An arginine on a helix stands out at this site, because the starting nanobody meets it with both CDR1 and CDR3, through packing, hydrogen bonds and a salt bridge. It belongs to our target, the CRISPR-associated endoribonuclease Cas2 from Planctomycetota.

The target: MSRYVAAYDIARNSRRDRVARILREYGRRVQRSVFEIDIDPEDLNDLQLRIGSLLARDDRFDFFPIDVRFPQRRLSWQRNPLVDSCVIVIG

The starting nanobody: QVQLVESGGGLVQAGGSLRLSCAASGISSSIAYMAWYRQDPGKQRALVARITRRGYIRYDDSVKGRFTISRDNAKNTVHLQMNSLKPEDTAVYYCNAATKYTDDEYWGQGTQVTVSS

Predicted starting complex, target first:
Amino acid sequence: MSRYVAAYDIARNSRRDRVARILREYGRRVQRSVFEIDIDPEDLNDLQLRIGSLLARDDRFDFFPIDVRFPQRRLSWQRNPLVDSCVIVIG
Amino acid sequence: QVQLVESGGGLVQAGGSLRLSCAASGISSSIAYMAWYRQDPGKQRALVARITRRGYIRYDDSVKGRFTISRDNAKNTVHLQMNSLKPEDTAVYYCNAATKYTDDEYWGQGTQVTVSS
Repeated sequence: MSRYVAAYDIARNSRRDRVARILREYGRRVQRSVFEIDIDPEDLNDLQLRIGSLLARDDRFDFFPIDVRFPQRRLSWQRNPLVDSCVIVIG
Repeated sequence: QVQLVESGGGLVQAGGSLRLSCAASGISSSIAYMAWYRQDPGKQRALVARITRRGYIRYDDSVKGRFTISRDNAKNTVHLQMNSLKPEDTAVYYCNAATKYTDDEYWGQGTQVTVSS
């Protein structure tokens, strides 16, 4: 099981909604265009192909790996009352 | 009208087991994920376990190996099997669900779990 931040910049609403629908199969939205997902490494290639088939030339999409060994190092501000246990709330 | 109804909470001795269940009703579309959160007095709700529609599971580190989340997609039901319970597992547990097509999240009213030493 690997964990990623998926971040994107997609201009057309229909493509953006379809990308979000796919990402919800693996995790949840944490910012307007940012998801946090969990995926087995052997499934990552198929996810990349599904996303890639939806992107237009000027769209941007990135996966950034999350180091799950040190969850306490994640910091957040102004979170919704839903907080993952790996987050220290300051405020 | 969407409703999440938790059941299975209660009082149990340390080392014991409980099985929490949550049934979602009034949802006309597929559920993308279901989860269990806990809330301690004076704190924000914290994730205990989440299961996505594809079956990807996340556990809080403190419950790995002791708790098991599962879902029955046909019944829109999620379960949390809680084994080897400890007094620090004492909290109100909330069921959470989100639909496939929106960012709307739904919450149950909570079920108390109390683990005595």

Numbering runs sequentially along each chain, with no antibody scheme. That arginine is the target's R24, followed by E25 and Y26 in the helix, G27 in a loop, and R28 and R29 on a strand. The nanobody's CDR2 reaches toward the target's D38, and its framework meets a loop around the target's L82.

Every structure and outcome here comes from computer prediction, and nothing has been measured in a lab. Each variant carries one or two swaps in the nanobody and is compared with the template, our best design so far.

## Y56N and R58K

We begin in CDR2 with Y56N and R58K, and the variant ranks worse. In the template, Y56 lies against the target's M1, Y26 and D38 through D40, and hydrogen-bonds to its D43. R58 forms salt bridges with the target's E36 and D38. The variant has no reliable placement. Losing the ring or shortening the basic side chain could each be responsible.

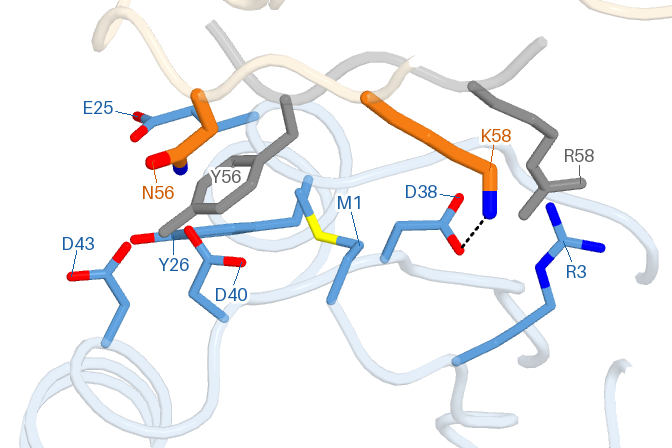
Y56N and R58K near the target's Y26, D38 and D43, with old side chains gray, new ones orange and target residues blue. The close-ups each come from a single predicted structure, whose polar contacts are dashed; a bond that most other predictions lack is treated as absent in the text.

## R58Y

With R58Y alone, predicted affinity is lower. Tyrosine removes a positive charge from beside the target's R3, but it cannot form salt bridges with E36 and D38, and the docking becomes uncertain. In this template, those charge pairs seem worth more than the relief.

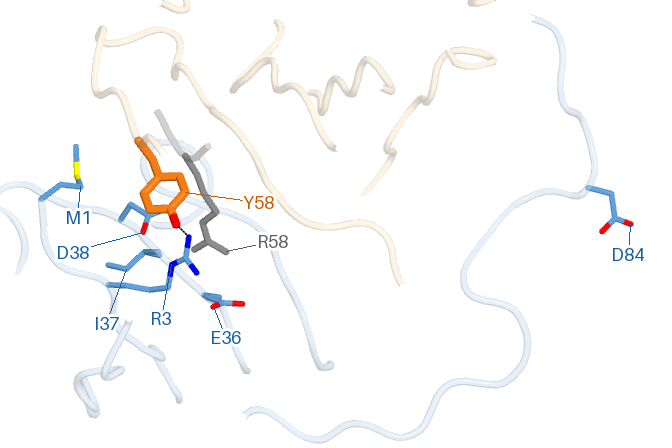
R58Y with the target's R3, E36 and D38.

## Y33R

Now take Y33R, in CDR1. It is expected to be a much stronger binder. The tyrosine rests on the target's R28, whereas the arginine hydrogen-bonds to the backbone of R24 and G27 and lies against E25. Backbone carbonyls at a helix end are good partners for arginine, which may outweigh the like charge of nearby R28.

The whole nanobody also shifts. Its R50 moves away from the target's R28, and its Y37 gains a hydrogen bond to that residue. Y33R enters the template.

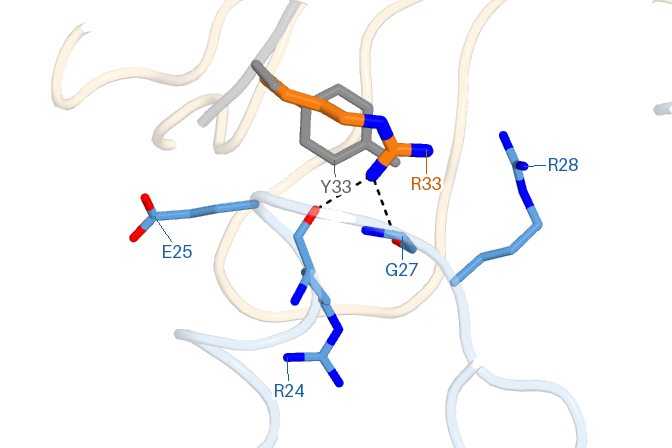
Y33R with the target's R24, E25, G27 and R28, the old binder laid onto the new pose.

## A32Q and T102S

Combining A32Q in CDR1 with T102S in CDR3 gives a variant that ranks far worse. The template's A32 nestles against the target's R24 and E25, while T102 hydrogen-bonds to R24 through its backbone. Serine keeps that backbone, so crowding by glutamine is a tempting explanation. But there is no dependable structure to inspect, and neither swap is tested alone.

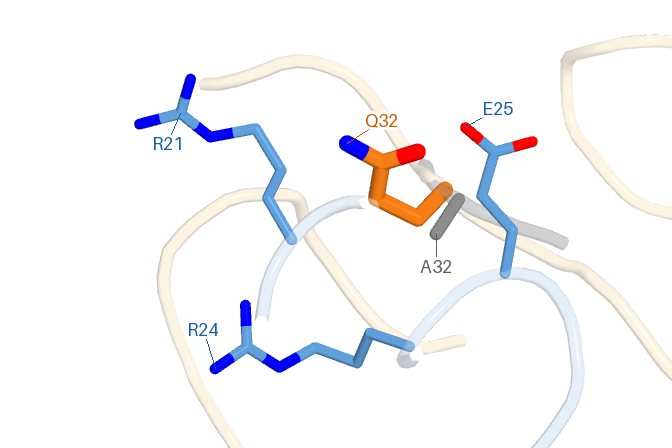
A32Q beside the target's R21, R24 and E25.

## E105Q

E105Q, in CDR3, sends predicted affinity much lower. The glutamate forms a salt bridge with the target's R28, while the neutral glutamine only grazes G27 and R28. The pose shifts, and the nanobody's Y37 loses its contacts with the target's R28 and V83. These side chains are nearly the same size, so the negative charge is probably what matters.

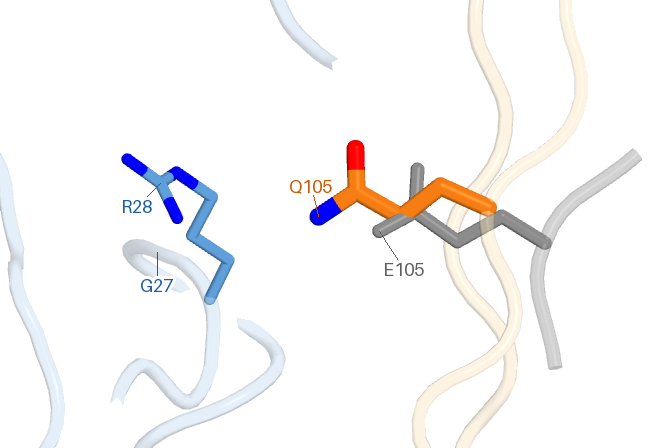
E105Q with the target's G27 and R28.

## T52Y and Y56V

Back in CDR2, T52Y with Y56V is expected to be a much weaker binder. T52 sits against the target's E25 and Y26, but the larger tyrosine contacts Y26, G27 and D38. Valine at 56 touches the target's M1 and D38, giving up the old ring's contact with Y26 and hydrogen bond to D46.

The nanobody moves, and its R33 loses the bond to the target's R24 backbone. Together, these swaps appear to disturb CDR1 as well as their own loop.

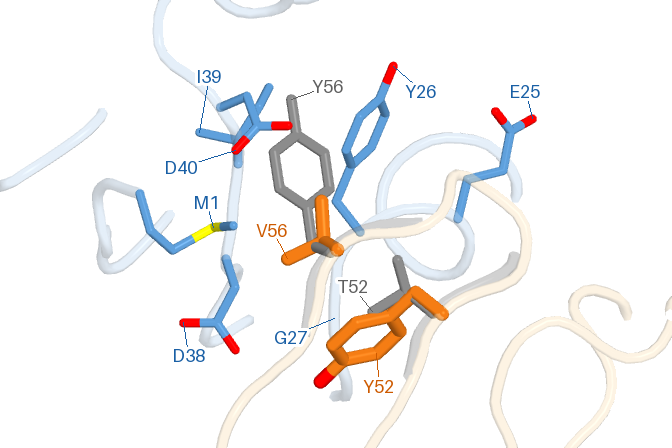
T52Y and Y56V with the target's M1, E25, Y26, G27 and D38, the old binder laid onto the new pose.

## R54S and R58Y

Next we pair R54S with R58Y, and this variant ranks better. The nanobody's R54 lies close to the target's R50, a likely repulsion. Serine removes that charge and hydrogen-bonds to the target's E25 with both side chain and backbone. At 58, tyrosine gives up a salt bridge to the target's D40, hydrogen-bonds to S2 and lies against D38 and I39.

Remember that R58Y alone ranks worse on the starting design. Here it has both a shifted pose and a partner swap, so we cannot divide the credit. Both swaps join the template.

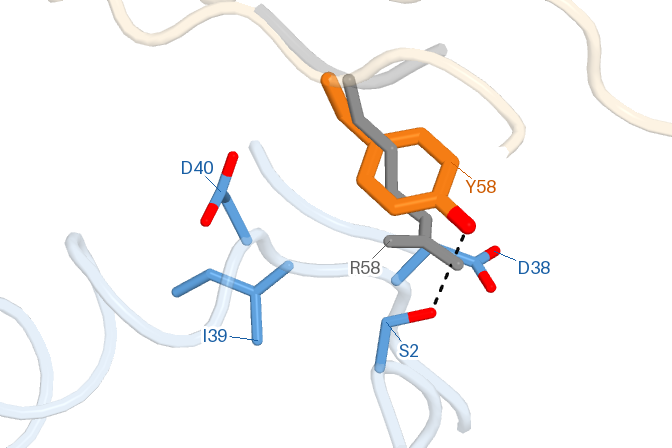
R58Y with the target's S2, D38, I39 and D40.

## R33K

With R33K, predicted affinity is far lower. Lysine keeps the positive charge, yet the complex no longer settles into a credible arrangement. Arginine's broad guanidinium group can bridge the backbone of the target's R24 and G27, and lysine's compact amino group probably cannot match that geometry.

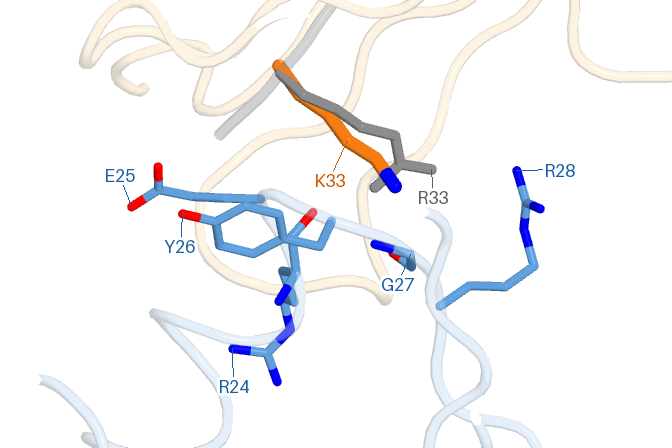
R33K near the target's R24, E25 and G27, the variant laid onto the earlier design's pose.

## S28T

The CDR1 swap S28T ranks about the same. Neither serine nor threonine keeps steady contact with the target, so the added methyl group seems to matter little. The nanobody's Q44 loses a hydrogen bond to the backbone of the target's P81, at no apparent cost. We keep the template.

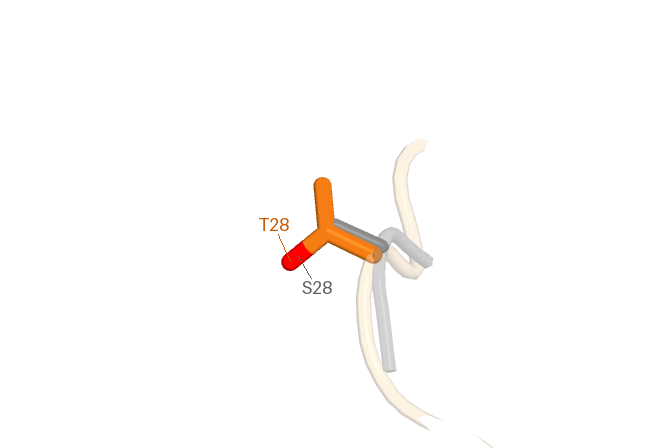
S28T, with no target residue close enough to be drawn.

## T52H and Y58F

T52H together with Y58F ranks much worse. Both swaps remove a hydroxyl: T52's bonds to the target's E25, and Y58's to the target's S2. Histidine also adds bulk beside the helix. Any of these changes could matter, and the variant's placement is too uncertain to tell us which.

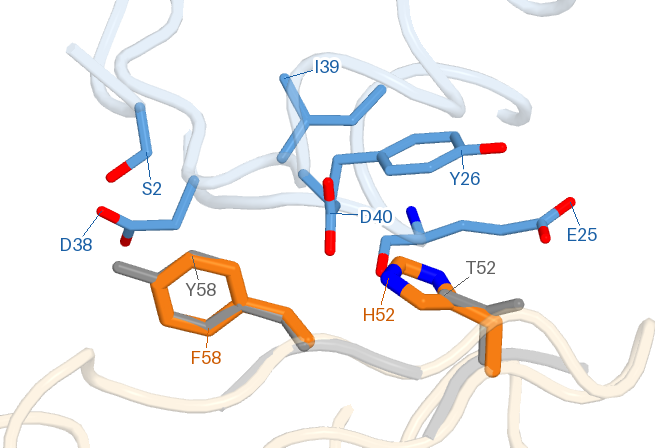
T52H and Y58F near the target's S2, E25, Y26 and D38, the variant laid onto the earlier design's pose.

## Y101I

Y101I, in CDR3, is expected to be a far weaker binder. The tyrosine lies against the target's R21, and with isoleucine no trustworthy complex emerges. A flat aromatic ring may suit that arginine better than a branched aliphatic group does, although the swap could also reshape the loop.

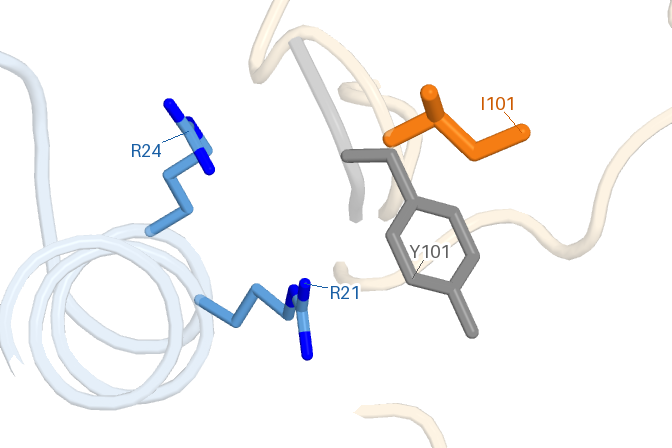
Y101I near the target's R21 and R24, the variant laid onto the earlier design's pose.

## R53I

For R53I in CDR2, predicted affinity is essentially unchanged. Arginine only brushes the target's E25, while isoleucine sits more closely against it. Nearby, the nanobody's R50 gains hydrogen bonds to the target's helix backbone, while its T52 and Y58 lose some packing. These adjustments may cancel, and R53 stays.

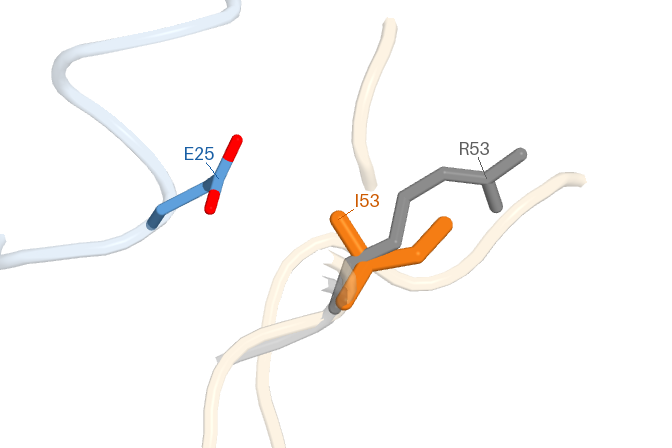
R53I beside the target's E25.

## R33S and R53Y

Put R33S and R53Y together, and the variant ranks far worse. Serine is probably too short to replace arginine's bonds to the backbone of the target's R24 and G27, and no convincing docking is found. Since position 53 has little contact and tolerates isoleucine, R33S is the likelier cause, but we cannot clear the tyrosine.

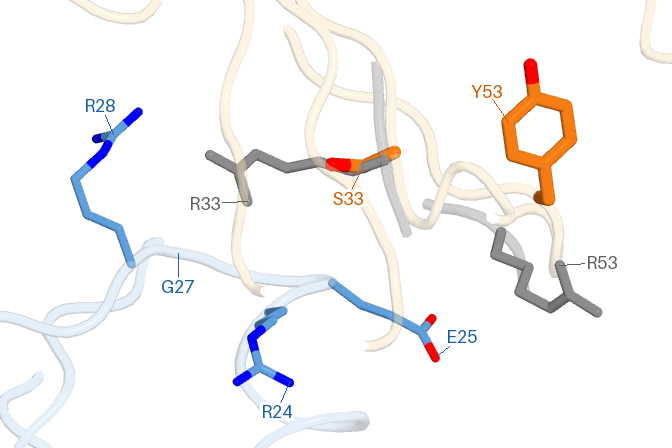
R33S and R53Y near the target's R24, E25, G27 and R28, the variant laid onto the earlier design's pose.

## T52S

T52S ranks level with the template. Serine keeps the hydrogen bond to the target's E25 and loses the contact with Y26. Set beside the tyrosine and histidine variants, this suggests that a small hydroxyl side chain suits the position and that the methyl group is optional. The template retains threonine.

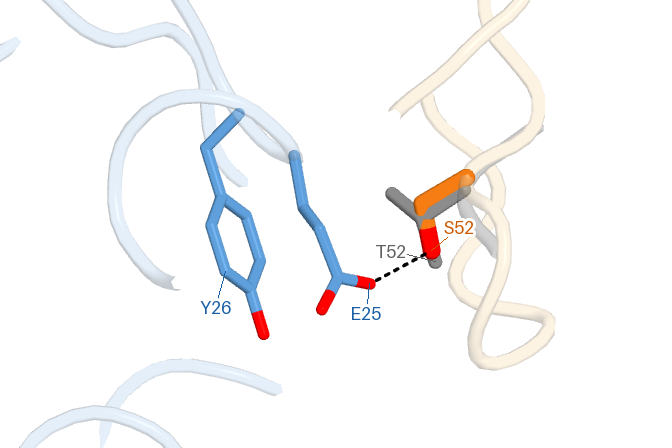
T52S with the target's E25 and Y26.

## T99N and K100Q

In CDR3, T99N with K100Q leaves predicted affinity about where it is. Either residue at 99 only skims the target's R24. Glutamine at 100, like lysine, lies along the target's R21 and bonds to R24 through its backbone, so these contacts do not seem to need the charge. Neither swap is carried forward.

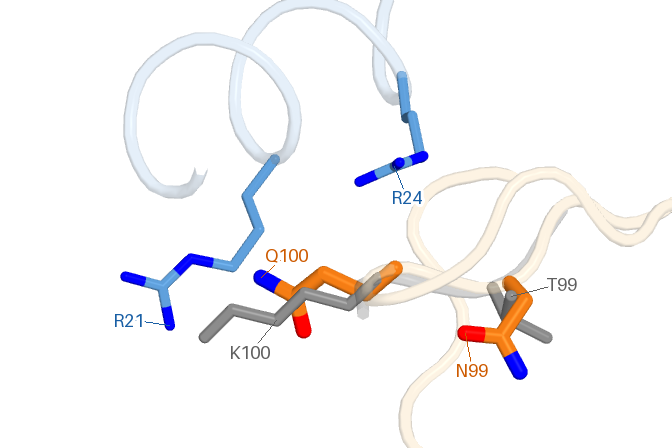
T99N and K100Q with the target's R21 and R24.

## R33E

R33E is expected to be a much weaker binder. You might think an acid would welcome the target's R28 nearby. But glutamate cannot donate hydrogen bonds to the carbonyls of R24 and G27, and it would face the target's acidic E25. Either could explain why the variant finds no well-defined placement.

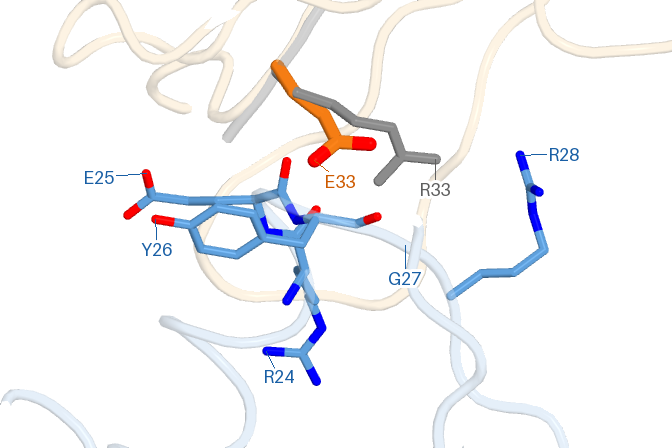
R33E near the target's R24, E25, G27 and R28, the variant laid onto the earlier design's pose.

## A32T and I57T

With A32T in CDR1 and I57T in CDR2, predicted affinity is much lower. A32 fits against the target's R24 and E25, whereas I57 makes only glancing contact with its D40 and D43. As with A32Q, a larger residue at 32 accompanies an unreliable structure. Crowding is plausible, though both variants include a second swap.

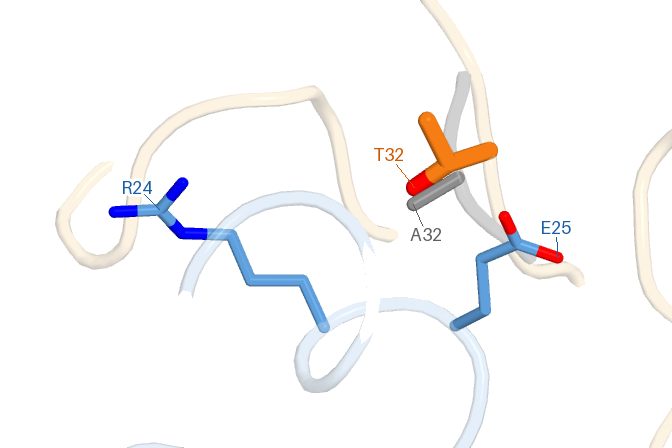
A32T beside the target's R24 and E25, the variant laid onto the earlier design's pose.

## What this target wants

The best design carries Y33R, R54S and R58Y. It ranks far better than the start, and its interface is predicted with confidence.

Its sequence: QVQLVESGGGLVQAGGSLRLSCAASGISSSIARMAWYRQDPGKQRALVARITRSGYIYYDDSVKGRFTISRDNAKNTVHLQMNSLKPEDTAVYYCNAATKYTDDEYWGQGTQVTVSS

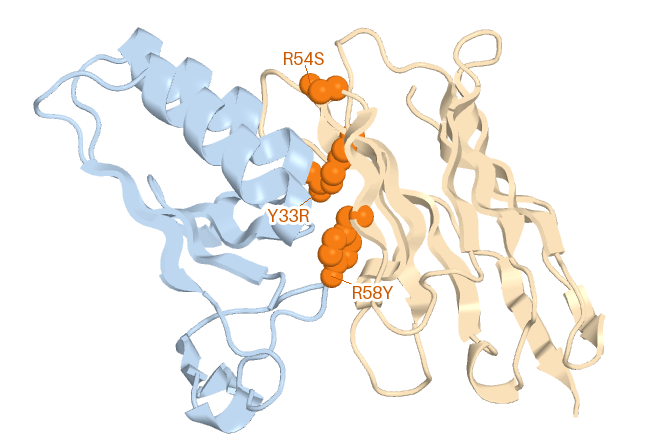
The whole final complex, with the target pale blue, the binder pale orange and the side chains that differ from the start as orange spheres.

The predictions favor a nanobody that grips the end of the target's helix. Single swaps make the clearest case for arginine at 33, bonding to the backbone of the target's R24 and G27, glutamate at 105, pairing with its R28, and tyrosine at 101, against its R21. The modelled interface also uses the nanobody's D103 against the target's R24 and R29, and framework residues against the target's P81 through D84, though none of these is varied.

In CDR2, the predictions favor a small hydroxyl side chain at 52 for the target's E25, and serine at 54 together with tyrosine at 58. Alanine at 32 and tyrosine at 56 look worth keeping, on evidence from paired swaps only. Nanobody positions 28, 53, 99 and 100 tolerate some change.

The predictions argue against replacing R33, even with lysine, against neutralizing E105 or removing the ring at 101, and more tentatively against adding bulk at 32 or 52.